# Mutating a minibinder against the PAZ domain of rice Dicer homolog 2a

The target is the PAZ domain of endoribonuclease Dicer homolog 2a from Oryza sativa subsp. japonica.

Target sequence: KDIDLLQTKDGPFCRCILKNSIVCTPHNNIFYVISGFLDLDANSCLPQHDGTVVTYKDYFKTRHGLTLTFENQPLLAGSKHVKVRNFLHNCYSKKEKEPGDRYSVELPPELCRIIM

Starting binder sequence: SEKRRIAEIRGQLKIMRNFLKREVKEQKKKDPKKYKKYLKLFKKAKKMLKKIDKGEATFDEIIKVNLNVKKEILKILFNN

Backbone model:
Amino acid sequence: KDIDLLQTKDGPFCRCILKNSIVCTPHNNIFYVISGFLDLDANSCLPQHDGTVVTYKDYFKTRHGLTLTFENQPLLAGSKHVKVRNFLHNCYSKKEKEPGDRYSVELPPELCRIIM
Amino acid sequence: SEKRRIAEIRGQLKIMRNFLKREVKEQKKKDPKKYKKYLKLFKKAKKMLKKIDKGEATFDEIIKVNLNVKKEILKILFNN
Repeated sequence: KDIDLLQTKDGPFCRCILKNSIVCTPHNNIFYVISGFLDLDANSCLPQHDGTVVTYKDYFKTRHGLTLTFENQPLLAGSKHVKVRNFLHNCYSKKEKEPGDRYSVELPPELCRIIM
Repeated sequence: SEKRRIAEIRGQLKIMRNFLKREVKEQKKKDPKKYKKYLKLFKKAKKMLKKIDKGEATFDEIIKVNLNVKKEILKILFNN
């Protein structure tokens, strides 16, 4: 039986509190600002630039050597952040700068560590 | 302004406290480890909300507790 890490009645709640959270992917030590969950999971199709289509599971395995185990878990919409300190200062202290719905990466949650 | 930020964070803490209250009830039989983690966070959120309403919490305390409760809930949900 697969474990659904987001098996909660409050999926919308999780999306609400996840927005503007900071995560890192420990395997490459990159930090991302999260805009929410995507309607994608590890089994979703990822069209490649050359016109071929793979799954996110295959992409992470072949491109990054990472084996995903929670395939039904929604992917995170993340934006790479060059200076985490500047974003943290803006997120909770004064005027918030929201990326809106824009994002640059689709992140499997099992690869992420919650920083804030 | 600081007053507006406090009100916003208070609202977030209330949303999280209500979520935690429900999860504590549901997880008690289902998953005692999650129950204990959620109960600790529920008490922390509830306590901070009381301090805010009494005017006894500093802005720094409010921010730190809000971020901590949020972070820990997400860690439980992501099973990290």

Every structure and outcome here reflects how a prediction model sees the interface, and none comes from an experiment.

## p.Phe19Trp

Replacing Phe19 with tryptophan in the binder's first helix is predicted to be helpful. The model cannot place the starting binder with confidence, so there are no earlier contacts to compare. In the mutant, Trp19 rests against target Phe13, and its larger ring system may help anchor the helix. This mutant becomes the parent sequence.

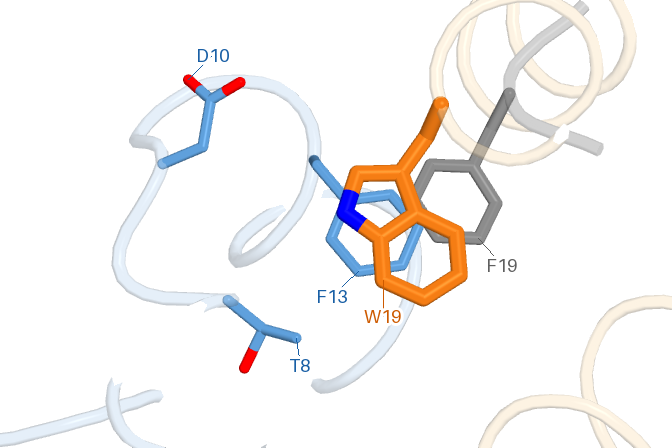
Close-up of p.Phe19Trp, with the old side chain in gray, the new one in orange and target Thr8, Asp10 and Phe13 in blue. Only one of the repeated predictions is pictured each time, with dashes for its possible hydrogen bonds; the discussion ignores those that don't recur across predictions.

## p.Lys34Val

With valine at position 34 of the second helix, the mutant scores about level with the parent sequence. Lys34 forms a salt bridge with target Asp4, whereas the uncharged valine finds no lasting partner. The binder shifts, and its Lys71 leaves target Met116. The salt bridge seems dispensable, but the mutation is not kept.

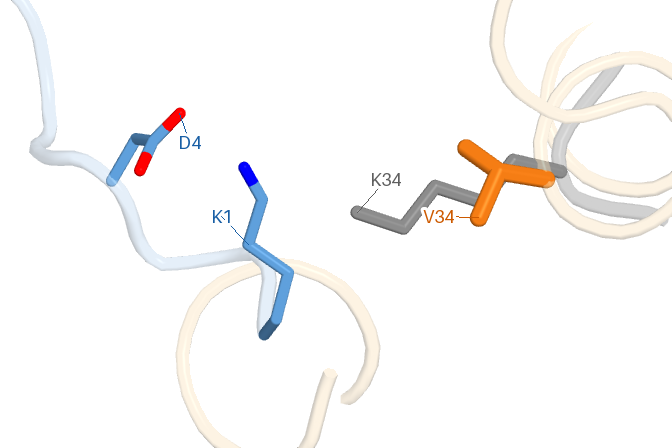
The site of p.Lys34Val, with target Lys1 and Asp4.

## p.Leu74Lys

Lysine in place of Leu74, in the third helix, comes out ahead in the prediction. Leucine lies against target Ile17, Leu18 and Ile114. Lysine touches target Ile17 and Met116, and hydrogen-bonds to Ser21 and the Met116 backbone. Its hydrocarbon stem can cover nonpolar surface while its amino group reaches polar partners, which plausibly explains the gain.

Binder Phe78 also trades target Leu76 and Pro109 for Asp2, and binder Lys71 loses target Met116. The mutation joins Trp19 in the parent sequence.

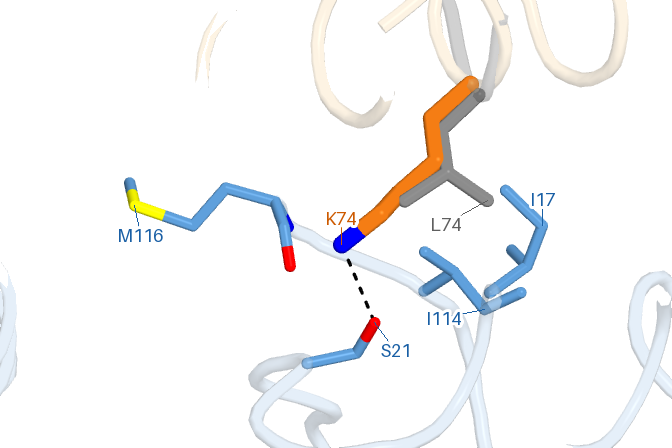
Target Ile17, Ser21, Ile114 and Met116 around p.Leu74Lys, with the old binder laid onto the new pose.

## p.Arg5Tyr

Changing Arg5 to tyrosine, early in the first helix, is predicted to be harmless but no help. Arginine has no stable contact, and tyrosine only grazes target Cys91, Tyr92, Lys94, Lys95 and Glu96. Binder Ser1 and Arg4 engage target Glu96, while binder Trp19 and Phe78 lose target Asp10 and Asp2, respectively. The parent sequence keeps Arg5.

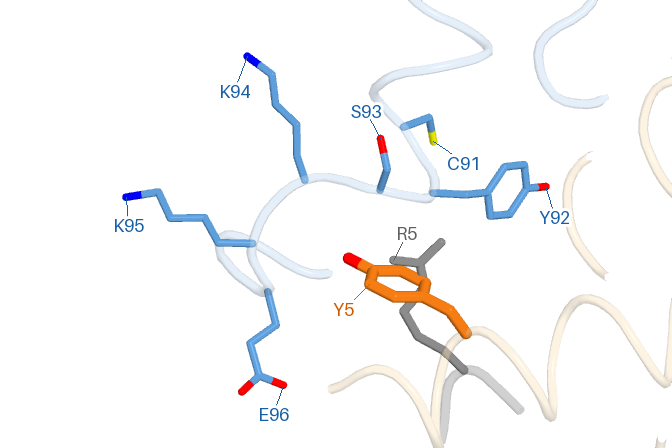
A view of p.Arg5Tyr with target residues Cys91 through Glu96.

## p.Leu67Glu

Glutamate at position 67 of the third helix leaves the binder about as likely to bind, by the model. Neither leucine nor glutamate holds a contact here, so the added charge has no evident partner. Binder Lys74 moves a hydrogen bond from the backbone of target Met116 to that of Ile17. Leu67 stays.

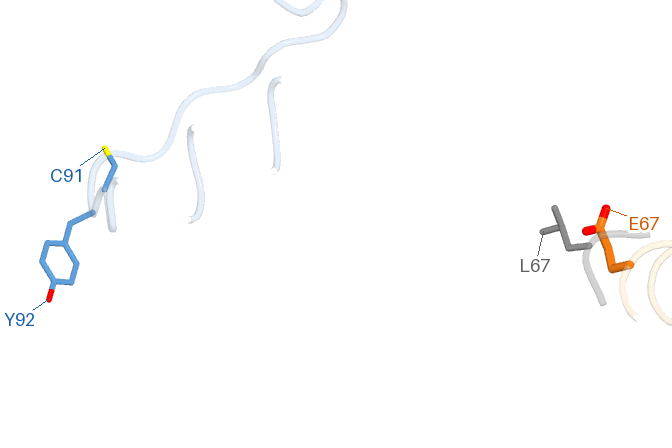
Close-up of p.Leu67Glu with target Cys91 and Tyr92.

## p.Phe59Glu

Exchanging Phe59 for glutamate in the third helix comes out about even. Phenylalanine makes no sustained contact, and glutamate merely brushes target Tyr92 and Ser93, which may be why so large a chemical change matters so little. Binder Ser1 and Arg5 pick up contacts in that target region, and binder Trp19 loses target Asp10. The mutation is set aside.

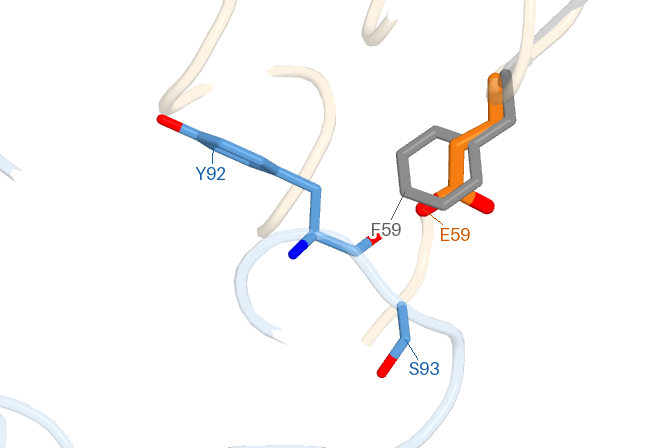
The p.Phe59Glu site with target Tyr92 and Ser93, the old binder superimposed on the new pose.

## p.Met16Trp

Tryptophan in place of Met16, in the first helix, scores about the same as the parent sequence. Methionine touches target Cys16, and tryptophan extends this to Phe13 and Ile17. Binder Ile63, Lys70 and Asn80 also gain contacts, while Trp19 loses target Asp10. There appears to be room for a large ring, yet broader contact brings no advantage, and Met16 remains.

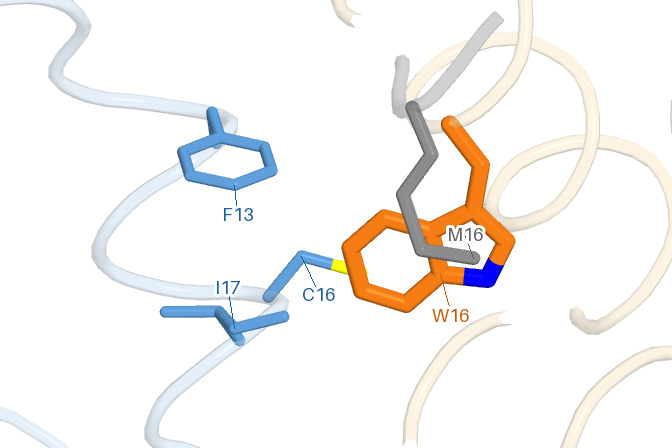
Target Phe13, Cys16 and Ile17 around p.Met16Trp.

## p.Arg22Asn

Replacing Arg22 with asparagine in the first helix is predicted to be neutral. Arginine's salt bridge to target Asp10 disappears, as does binder Trp19's contact there, and asparagine holds on to nothing. New contacts from binder Arg5 to target Glu96 and binder Asp60 to target Lys94 may compensate, or the original bridge may contribute little. Arg22 is retained.

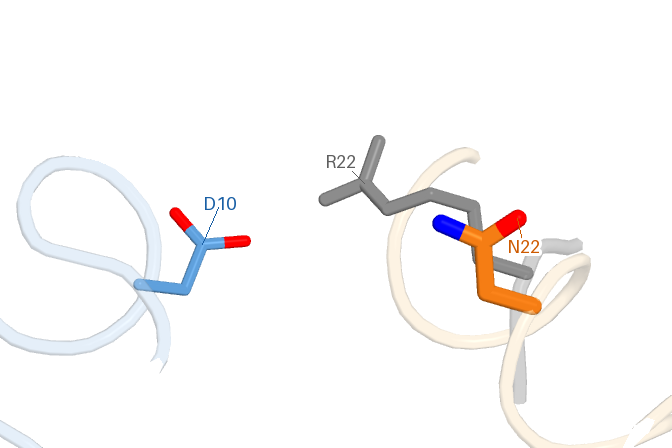
Close-up of p.Arg22Asn with target Asp10.

## p.Arg5Trp

Tryptophan at binder position 5 comes out neither ahead nor behind. Unlike the unengaged arginine, it settles against target Tyr92, as do binder Ile9 and Ile63. As with tyrosine here, binder Trp19 and Phe78 lose target Asp10 and Asp2, suggesting that gains at one edge are offset elsewhere. The parent sequence is unchanged.

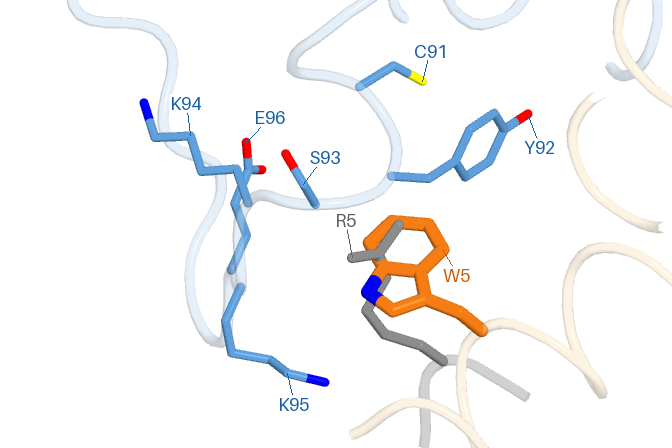
The p.Arg5Trp site with target residues Cys91 through Glu96.

## p.Ile15Trp

Enlarging Ile15 to tryptophan in the first helix is predicted to be harmful. Isoleucine meets target Pro12 and Phe13, but tryptophan retains only Pro12. Binder Trp19 loses target Asp10, and new links from binder Ser1 and Arg4 to target Glu96 do not rescue the mutant. The rigid ring may fit less well beside target Phe13 in this parent sequence, which keeps Ile15.

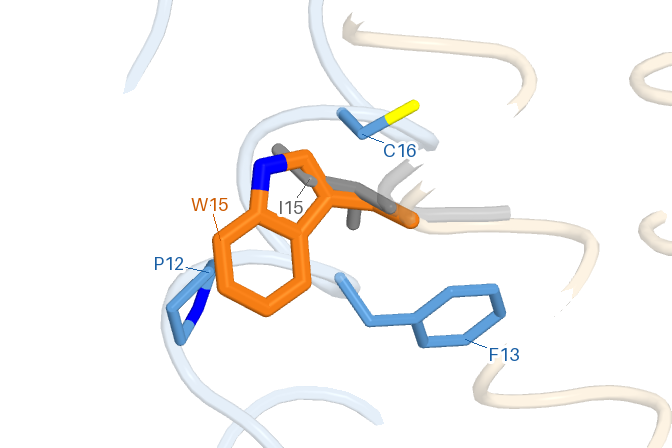
A view of p.Ile15Trp with target Pro12, Phe13 and Cys16.

## p.Ile15Met

Methionine at the same position scores on a par with the parent sequence. It preserves isoleucine's contacts with target Pro12 and Phe13 and adds Cys16, perhaps because a flexible chain adapts more readily than a ring. The binder's N-terminal residues engage target Glu96, while its Leu77 and Phe78 lose target Phe13 and Asp2. The mutation is not carried forward.

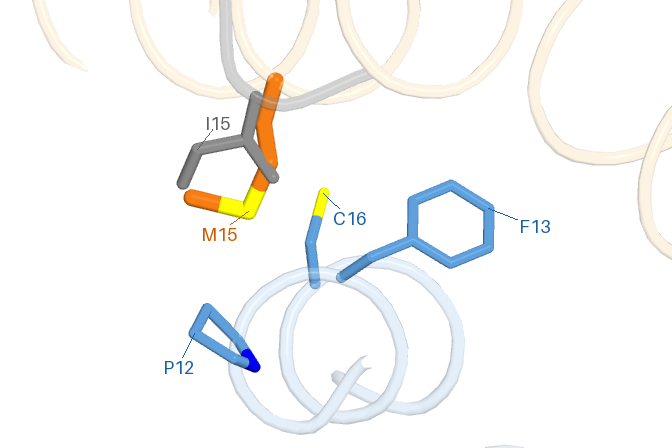
Target Pro12, Phe13 and Cys16 around p.Ile15Met.

## p.Gln12Arg

Arginine in place of Gln12, in the first helix, makes the mutant less likely to bind, by the model. Both residues touch target Cys16, and arginine adds a salt bridge to target Glu96. Binder Trp19 and Ile63 gain contacts too.

However, binder Arg5 now sits near the like charge of target Lys94, and binder Lys74 loses its hydrogen bond to the target Met116 backbone. That bond is also lost in the neutral p.Leu67Glu mutant, but there another replaces it. Repulsion and an unreplaced bond may together outweigh the gains. Gln12 stays.

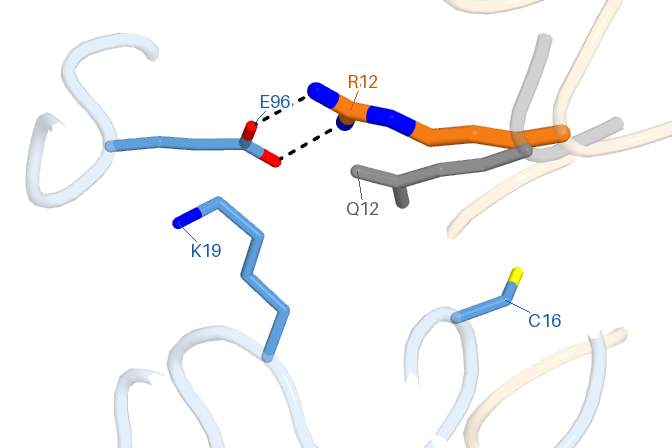
Close-up of p.Gln12Arg with target Cys16, Lys19 and Glu96.

## p.Asp60Glu

Lengthening Asp60 to glutamate in the third helix is predicted to make little difference. The charge is conserved, and neither side chain consistently reaches the target. The binder shifts, and its Trp19 loses target Asp10 at no apparent cost. The parent sequence keeps Asp60.

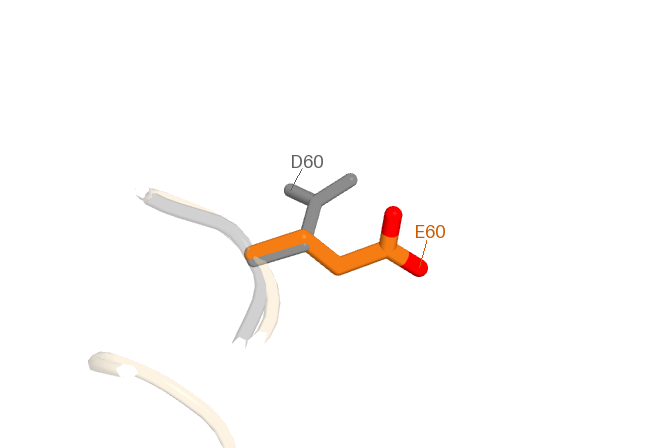
The p.Asp60Glu site, with the old binder laid onto the new pose and no target residue near enough to draw.

## p.Phe78Tyr

Tyrosine in place of Phe78, late in the third helix, comes out level in the prediction. Phenylalanine contacts target Asp2, Leu6 and Ile114, and tyrosine keeps the latter pair while exchanging Asp2 for Lys1 and Ile3. Binder Ser1 and Arg5 gain hydrogen bonds to target Glu96 and Cys91. The extra hydroxyl seems tolerated, but is not adopted.

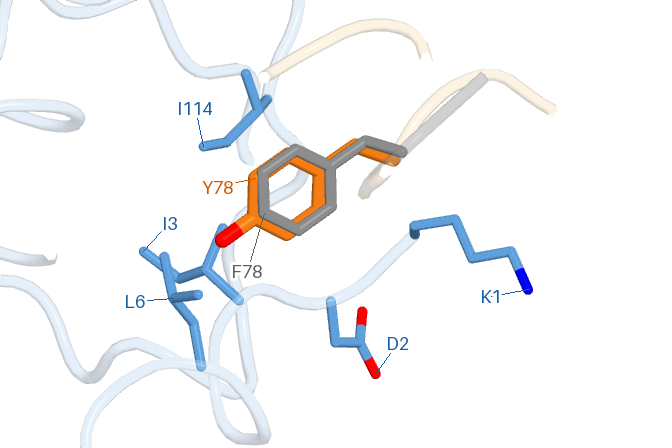
Target Lys1, Asp2, Ile3, Leu6 and Ile114 around p.Phe78Tyr.

## p.Asn80Leu

With leucine replacing Asn80 in the binder's C-terminal tail, the mutant scores above the parent sequence. Asparagine hydrogen-bonds to the backbone of target Ile114, whereas leucine only skims Ile114, Ile115 and Met116. A nonpolar residue may suit that hydrophobic strand, but such light contacts do not explain the gain. The parent sequence now carries Trp19, Lys74 and Leu80.

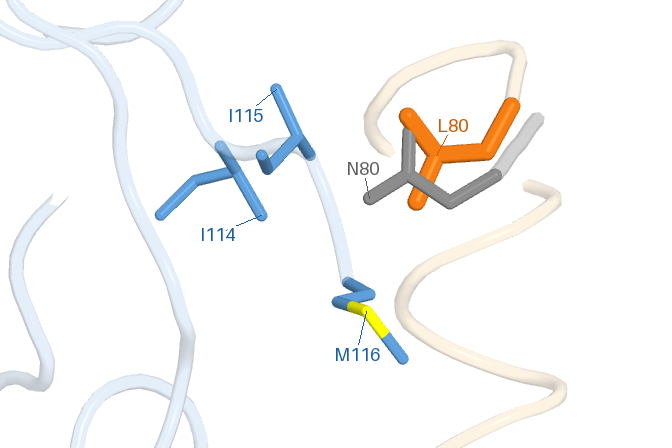
A view of p.Asn80Leu with target Ile114, Ile115 and Met116.

## p.Leu67Trp

Tryptophan at position 67 of the third helix is predicted to be harmless, without benefit. In the current parent sequence Leu67 leans on target Tyr92, and the larger ring simply does the same. Binder Arg5 and Ile63 gain hydrogen bonds, while binder Glu8 approaches the like charge of target Glu98. Leu67 is kept.

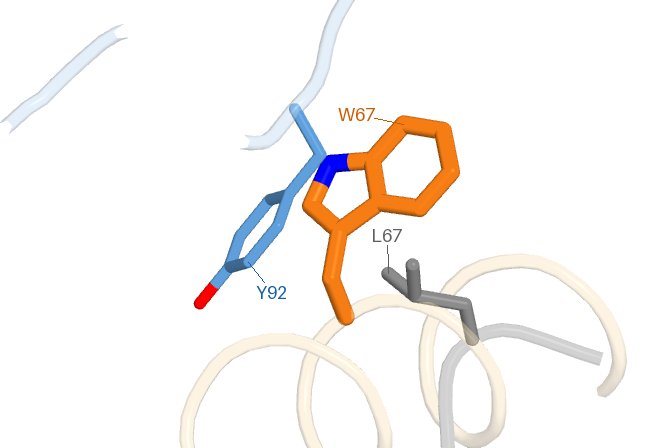
Close-up of p.Leu67Trp with target Tyr92.

## p.Ile15Trp with Leu80 present

On this parent sequence, tryptophan at binder position 15 scores about the same as isoleucine. It again keeps target Pro12 and loses Phe13, but now reaches Cys16. Binder Glu8 gains a salt bridge to target Lys19, and binder Arg5 engages target Cys91 and Tyr92. These gains may offset contacts lost by binder Leu67, Ile73 and Lys74. The same mutation can thus fare differently on different parents. Ile15 remains.

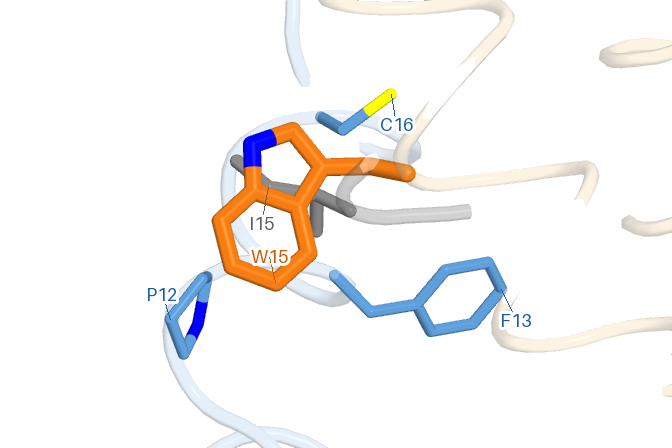
The p.Ile15Trp site with target Pro12, Phe13 and Cys16.

## p.Lys74Leu

Returning binder Lys74 to leucine comes out far behind in the prediction. Leucine touches target Ile17 and Leu18, but loses Met116, and its side chain cannot hydrogen-bond to Ser21 or the Met116 backbone. The binder also adopts a different pose. Together with the earlier gain from lysine, this suggests that its polar tip helps position the binder. Lys74 stays.

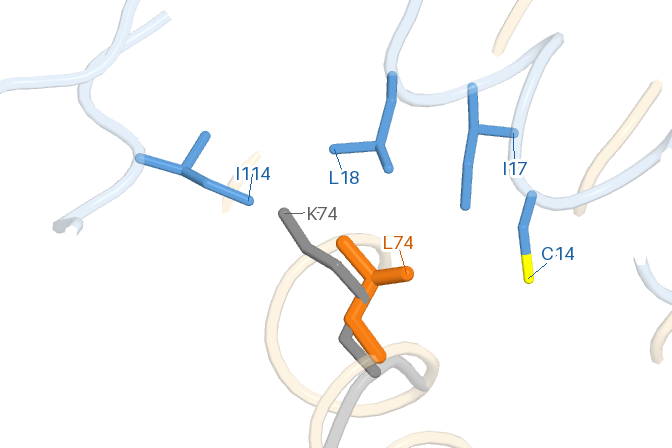
Target Cys14, Ile17, Leu18 and Ile114 around p.Lys74Leu, with the old binder superimposed on the new pose.

## What this target wants from a binder

The best design combines p.Phe19Trp, p.Leu74Lys and p.Asn80Leu. It scores far above the starting binder, although the model is only moderately confident of its interface.

Final binder sequence: SEKRRIAEIRGQLKIMRNWLKREVKEQKKKDPKKYKKYLKLFKKAKKMLKKIDKGEATFDEIIKVNLNVKKEIKKILFNL

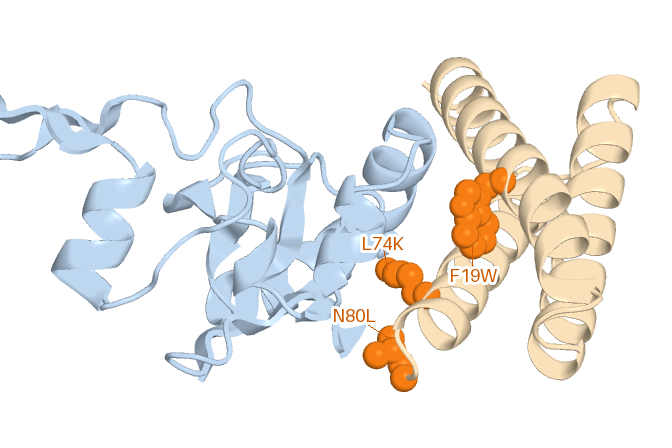
The whole final complex, with the target in pale blue, the binder in pale orange and the mutated side chains as orange spheres.

The predictions favor a largely nonpolar face over the target helix bearing Pro12, Phe13, Cys16 and Ile17. Binder Ile15, Met16, Trp19, Ile73 and Leu77 supply it, with Gln12 and Lys70 also meeting target Cys16. Position 19 does better with tryptophan than phenylalanine, position 15 accepts isoleucine or methionine, and position 16 accepts methionine or tryptophan.

Beside that patch, the clearest preference is for lysine at binder position 74, where it hydrogen-bonds to target Ser21 and the Met116 backbone. Phenylalanine or tyrosine at position 78 spans the target's N-terminus and Ile114, and leucine is favored over asparagine at position 80.

The predictions argue against leucine at binder position 74 and arginine at 12, while tryptophan at 15 is neutral at best. They give no reward for extra contacts around target Tyr92 and Glu96, and show little dependence on the salt bridges to target Asp4 or Asp10.